An arginine set in a loop, flanked by glycine and leucine, marks the site on the target, a phage head-tail adaptor from Eubacteriales. All structures and binding effects described here are computed predictions, and none has been measured.

Target sequence: MSINSNMKSLILQEYRDIITPSMARKKEWVDLENPILIAIYETDSRVNTNNVRYNESSHIGLTFSKDISAKNRLRDGNMIYNIIGVNPQGRLSQVFLKVIENVK

Starting nanobody: QVQLQESGGGLVQAGGSLRLSCAASGRTSGIVAMGWYRQAPGKEREFVATIIIGDETEYADSVKGRFTISRDNAKNTVYLQMNSLKPEDTAVYYCAAQEVIHFSYDDRGRVRYRYWGQGTQVTVSS

The predicted pose of the binder on its target:
Amino acid sequence: MSINSNMKSLILQEYRDIITPSMARKKEWVDLENPILIAIYETDSRVNTNNVRYNESSHIGLTFSKDISAKNRLRDGNMIYNIIGVNPQGRLSQVFLKVIENVK
Amino acid sequence: QVQLQESGGGLVQAGGSLRLSCAASGRTSGIVAMGWYRQAPGKEREFVATIIIGDETEYADSVKGRFTISRDNAKNTVYLQMNSLKPEDTAVYYCAAQEVIHFSYDDRGRVRYRYWGQGTQVTVSS
Repeated sequence: MSINSNMKSLILQEYRDIITPSMARKKEWVDLENPILIAIYETDSRVNTNNVRYNESSHIGLTFSKDISAKNRLRDGNMIYNIIGVNPQGRLSQVFLKVIENVK
Repeated sequence: QVQLQESGGGLVQAGGSLRLSCAASGRTSGIVAMGWYRQAPGKEREFVATIIIGDETEYADSVKGRFTISRDNAKNTVYLQMNSLKPEDTAVYYCAAQEVIHFSYDDRGRVRYRYWGQGTQVTVSS
């Protein structure tokens, strides 16, 4: 049992309008200044539950942060986690995550 | 599948101390919360203490300052140190655990627990 062994500091991203050097406007994922401390656990794809969000998730995150929502995503080096949803009930928020291909 | 085994219960004089242990076995790597509940005869099971990831702890008002929940990850064990015991603390004490995949809070804002031990009797004589 390792209640605290998986807490990591990850980059929180937000989808924002930016102005390119050519003065064009486009939307990009940008790193936010403050990272998020989160424990991340892989789901078991062979387990089918009554929880649709769990069944869609590749990972579950647990965090005390209240600054995370489905509008964000997480970056761990080259790994990106899309946020399917957040259950913010109580002190410890549950974050449903789907890992996507490495971004290079 | 997680199995929980309580130990350390017994008879103790009022004002005394007792340390309960709860050993977890089976698929323990996904456990993110453990806690203690108690049930006196003729009463509903009541919350005593919880420890979750980040070593965040929570206690019932009736035990704050007297009881301490702690963990030993190497032994897959959670403890309840009970000091300044009172006859009102007499109950069967149950260990509980919850895994990440079913983590949730109940209507009262307490962690909802899926796995339960069989209980250990604590009797505090006056």

Numbering is sequential along each chain. Initially, the nanobody's CDR2 forms a salt bridge from Glu56 to that arginine, target Arg91, while Ile52 and Ile53 cover a hydrophobic patch including target Leu62, Phe64 and Leu92. CDR1 lies against target Met1, Tyr41 and Leu62, and CDR3 spans from target Tyr54 to the Gln89–Leu92 loop. All mutations are in the nanobody, and each variant derives from the best design so far, the parent sequence, which changes only upon improvement.

Given Glu56→Met and Asp106→Tyr, the variant is expected to fall short of the parent sequence in binding. The mutations remove the charge paired with target Arg91 and enlarge a CDR3 residue that has no stable contact. No reliable pose emerges, so the cause is unresolved.

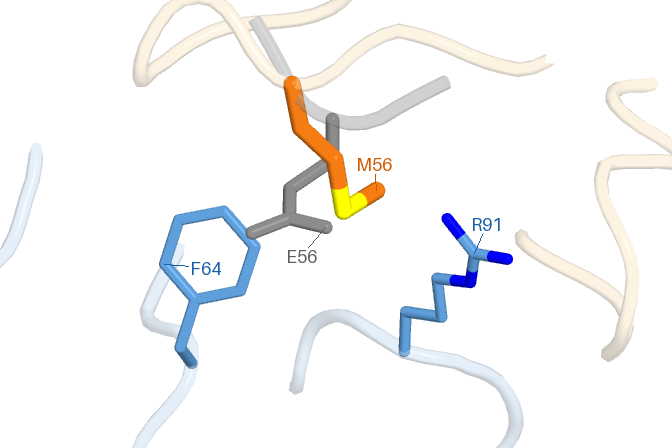
Glu56→Met beside target Phe64 and Arg91, with the old side chain gray, the new one orange and target residues blue. Here and below, any dashes link polar atoms that lie close in one sampled model; the text goes by what most predictions agree on, which may be fewer bonds.

Predicted binding after Glu56→Met and Tyr105→Thr is about unchanged. Met56 loses the salt bridge but lies against target Phe64 and Arg91. In CDR3, Thr105 trades tyrosine's contacts with target Gly90 and Leu92 for hydrogen bonds to Gln89. The salt bridge thus seems dispensable here, although the mutations may offset each other.

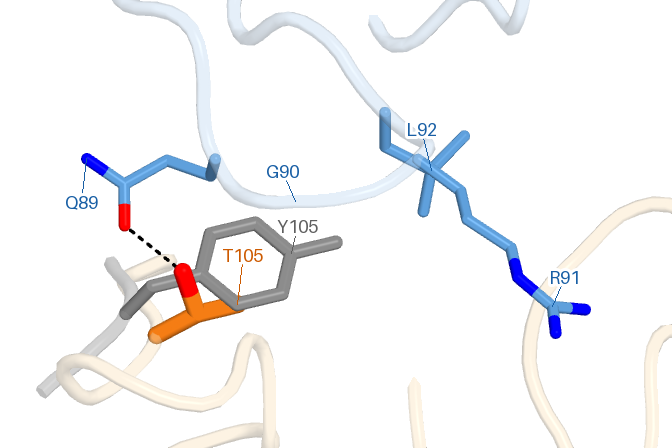
Tyr105→Thr at the target's Gln89–Leu92 loop.

In the Ile31→His, Tyr105→Met variant, modelled binding is greatly diminished. In the parent sequence, Ile31 of CDR1 touches target Met1, and Tyr105 hydrogen-bonds to the backbone of target Leu92. Methionine has neither ring nor hydroxyl, which may matter, but the variant cannot be placed with confidence.

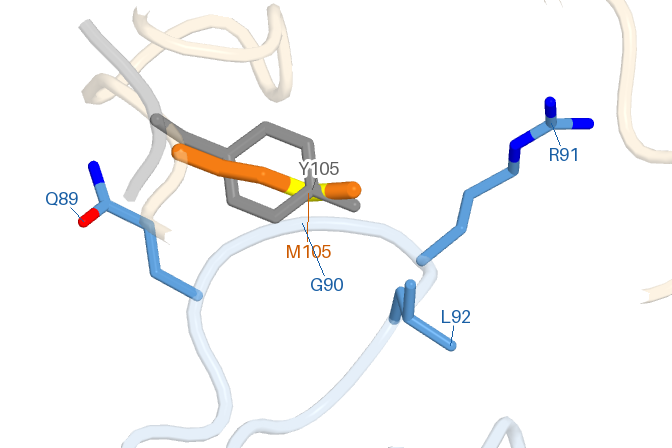
Tyr105→Met overlaid on the parent pose, with target Gln89–Leu92.

With Arg27→Lys and Ile53→Tyr, the variant is expected to bind less well than the parent sequence. Arg27 of CDR1 only grazes target Asp44, whereas Ile53 sits among target Ile3, Met7, Leu62 and Leu92. Tyrosine may be too bulky there, though no dependable pose confirms this.

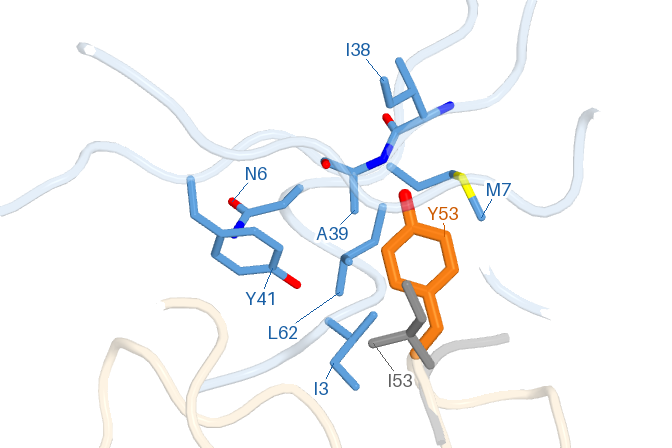
Ile53→Tyr among target Ile3, Met7, Ala39, Tyr41 and Leu62.

After Met34→Asp and Thr57→Glu, computed binding stays roughly level. Position 34 in CDR1 gives up its packing against target Met1, and position 57 in CDR2 its faint contact with target Arg91. Neither acid finds a steady partner, suggesting that the lost contacts contribute little.

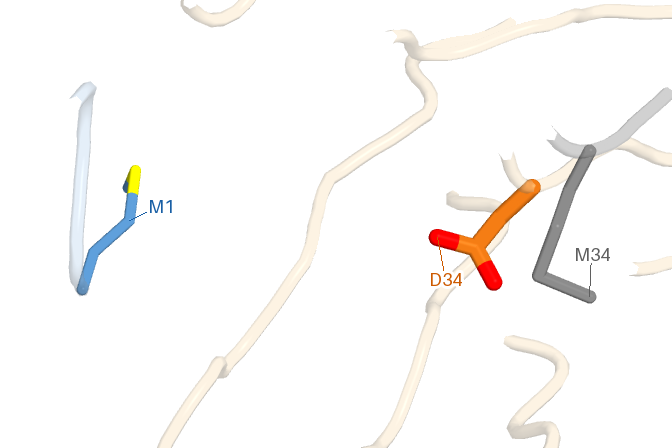
Met34→Asp near target Met1.

The Thr28→Asn, Ile31→Val variant has its predicted binding essentially preserved. Both original CDR1 residues rest on target Met1. Asn28 merely brushes target Met1 and Ser2, while Val31 forms a main-chain hydrogen bond with target Ile3, possibly compensating for the lost packing.

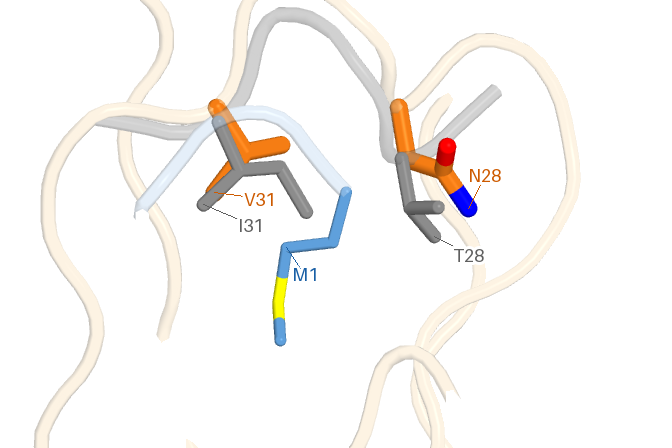
Ile31→Val and Thr28→Asn near target Met1.

Given Ile52→Tyr and Asp55→Ser, the variant is expected to surpass the parent sequence in binding. Tyr52 retains isoleucine's contacts with target Phe64 and Leu92 and also reaches Arg91, whose flat guanidinium group suits an aromatic neighbor. Position 55 has no stable contact before or after, making tyrosine the likelier contributor, though it is not tested alone. Both CDR2 mutations are carried forward.

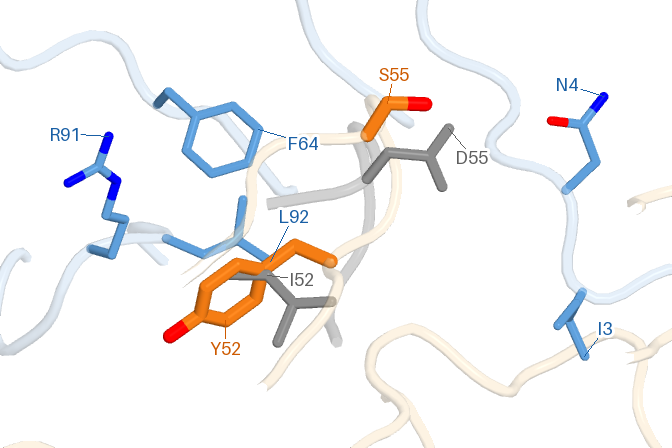
Ile52→Tyr and Asp55→Ser with target Asn4, Phe64, Arg91 and Leu92.

Binding after Ile51→Leu and Ile53→Val is predicted to improve. Leu51 comes into light contact with target Ile3. The smaller Val53 keeps target Leu62 and exchanges Met7 and Leu92 for Ala39, while nanobody Ile101 gains target Thr49. CDR2 may seat more comfortably with this pair, and both mutations enter the parent sequence.

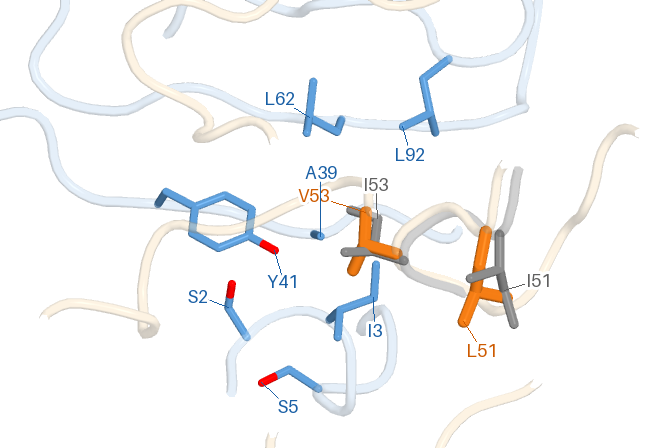
Ile53→Val and Ile51→Leu with target Ile3, Ala39, Leu62 and Leu92.

For the Tyr52→Gln, Tyr105→Met variant, computed binding is sharply diminished. Gln52 loses target Phe64 and only skims Arg91 and Leu92. Met105 touches target Leu92 and bonds through its main chain to Gln89, but tyrosine's hydrogen bonds to the loop backbone disappear. Together, the mutations probably loosen the hold on this loop.

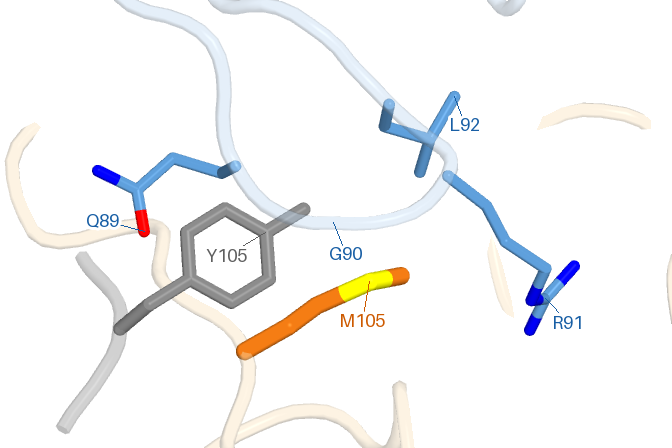
Tyr105→Met beside target Gln89, Gly90, Arg91 and Leu92.

Given Val53→Tyr and Glu56→Ser, the variant is expected to fall far short of the parent sequence. A large ring replaces the valine lodged against target Ala39 and Leu62, and serine cannot form the salt bridge to target Arg91. Crowding would agree with the earlier Tyr53 variant, but the pose is too uncertain to show it.

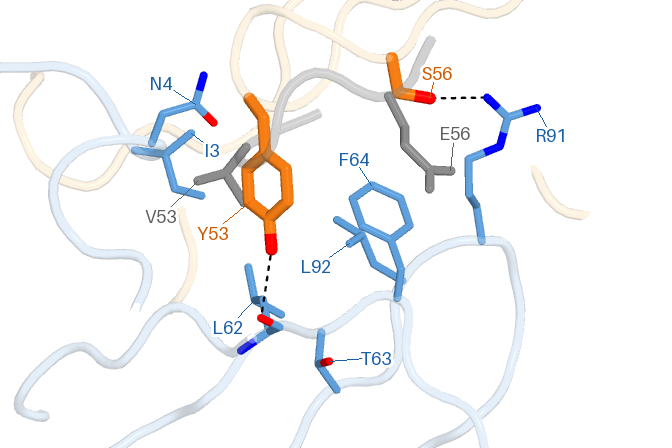
Val53→Tyr and Glu56→Ser with target Ile3, Leu62, Phe64 and Arg91.

Modelled binding after Gly54→Lys and Asp106→His is much reduced. Nanobody Gly54 lies just within reach of target Met7 and Phe64, and Asp106 of target Gln89. A long, charged lysine may suit neither those hydrophobic surroundings nor the CDR2 backbone, although without a trustworthy pose this remains conjecture.

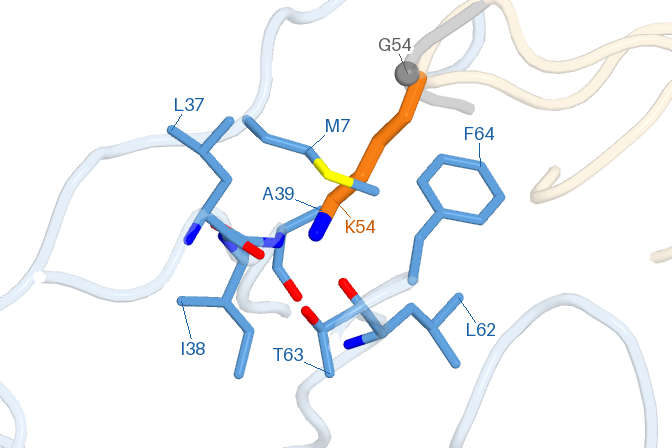
Gly54→Lys overlaid on the parent pose, near target Met7, Leu62 and Phe64.

The Ala33→Trp, Glu58→Trp variant shows a large predicted loss of binding. Both positions previously make only marginal contact; now Trp33 in CDR1 presses on target Leu92, and Trp58 in CDR2 on target Arg91. The pose shifts, however, parting Val32 from target Leu62 and Tyr52 from target Phe64 and Arg91. The added bulk appears to displace more useful packing.

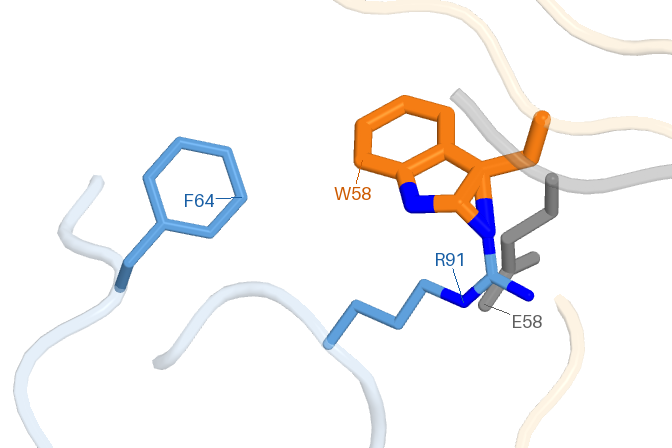
Glu58→Trp beside target Phe64 and Arg91.

With Thr57→Ile and Tyr113→Phe, the variant is expected to trail the parent sequence in binding. Ile57 acquires a glancing contact with target Arg91, and position 113 in CDR3 has no steady partner in either form. The contacts do not explain the decline.

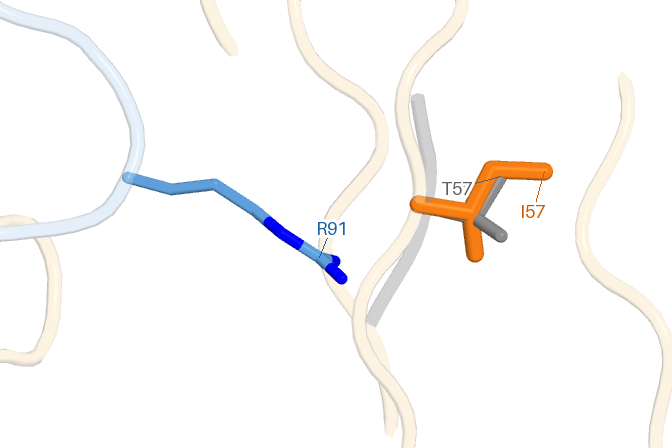
Thr57→Ile near target Arg91.

Binding after Gly30→Val and Tyr105→Thr is predicted to weaken. Position 30 in CDR1 remains unengaged. Thr105 hydrogen-bonds to target Gln89 and Gly90 instead of Arg91 and Leu92, while Tyr52 loses target Arg91 and Ile101 loses target Val47 and Thr49. Since an earlier variant tolerates Thr105, the cost may reflect the remodelled CDR2 or the accompanying valine.

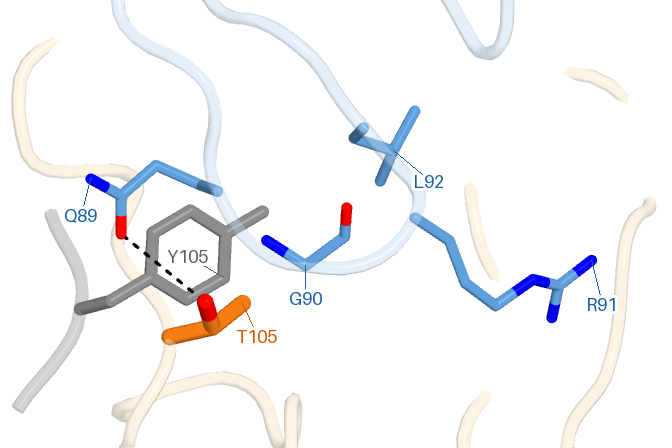
Tyr105→Thr with target Gln89, Gly90, Arg91 and Leu92.

In the Ser55→Asp, His102→Asn variant, computed binding is enhanced. The restored Asp55 now hydrogen-bonds to target Asn4, whose amide is a natural donor for a carboxylate; this bond is absent from the starting design. Asn102 in CDR3 lightly meets target Thr49, where histidine has no stable contact. Either mutation may contribute, and both are retained.

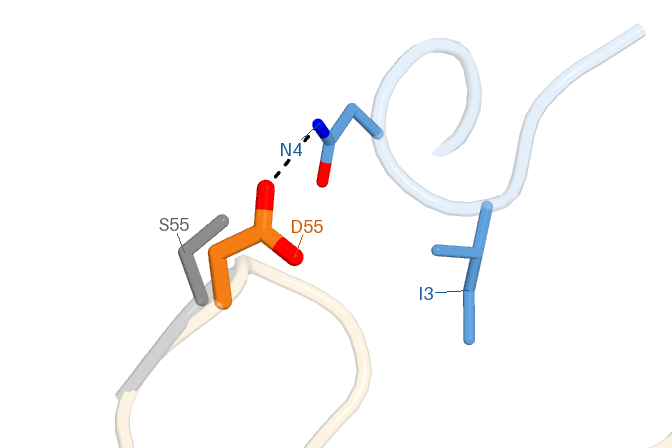
Ser55→Asp beside target Ile3 and Asn4.

Given Val32→Met and Tyr52→Met, the variant is expected to bind far less well than the parent sequence. Met32 in CDR1 keeps target Leu62 but loses Tyr41, and Met52 keeps target Phe64 but loses Arg91 and Leu92. Despite some new packing elsewhere, flexible hydrophobic chains seem a poor substitute for this branched and aromatic pair.

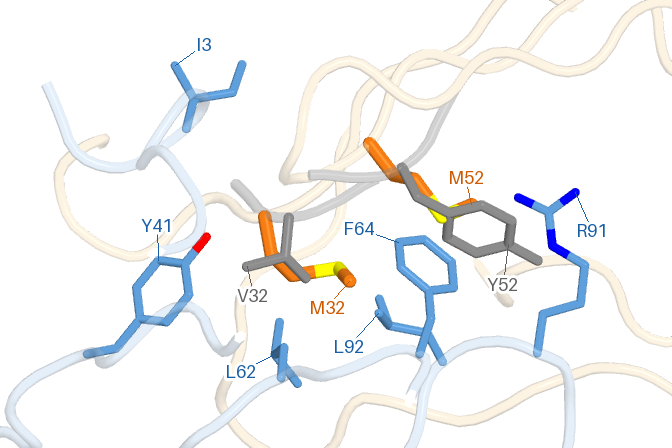
Tyr52→Met and Val32→Met with target Tyr41, Leu62, Phe64, Arg91 and Leu92.

The best design overall carries Ile51→Leu, Ile52→Tyr, Ile53→Val and His102→Asn, with position 55 back at aspartate. It is predicted to bind far better than the starting nanobody, and its interface is modelled with moderate confidence.

Final sequence: QVQLQESGGGLVQAGGSLRLSCAASGRTSGIVAMGWYRQAPGKEREFVATLYVGDETEYADSVKGRFTISRDNAKNTVYLQMNSLKPEDTAVYYCAAQEVINFSYDDRGRVRYRYWGQGTQVTVSS

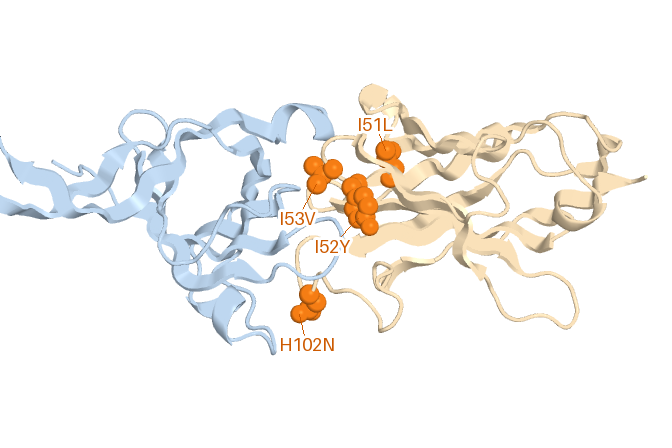
The final complex, with the target pale blue, the nanobody pale orange and side chains that differ from the start as orange spheres.

Because the mutations come in pairs, individual preferences are inferred. The predictions favor a closely fitted CDR2: an aromatic residue at 52 across target Phe64, Arg91 and Leu92, a small branched hydrophobe at 53 against target Leu62, glycine at 54, and a hydrogen-bond acceptor at 55 for target Asn4. Glu56 pairs with target Arg91, although methionine is tolerated in one combination. Val32 and Val100 provide compact packing around target Tyr41, Ile101 meets target Tyr54, and Phe103 covers target Leu92 and Gln94. Position 105 appears best served by tyrosine, which both packs against and hydrogen-bonds to the arginine's loop, whereas contacts with target Met1 seem expendable. The predictions disfavor bulky residues at 53 or 54, paired tryptophans at 33 and 58, and flexible chains in place of Tyr52 or Tyr105.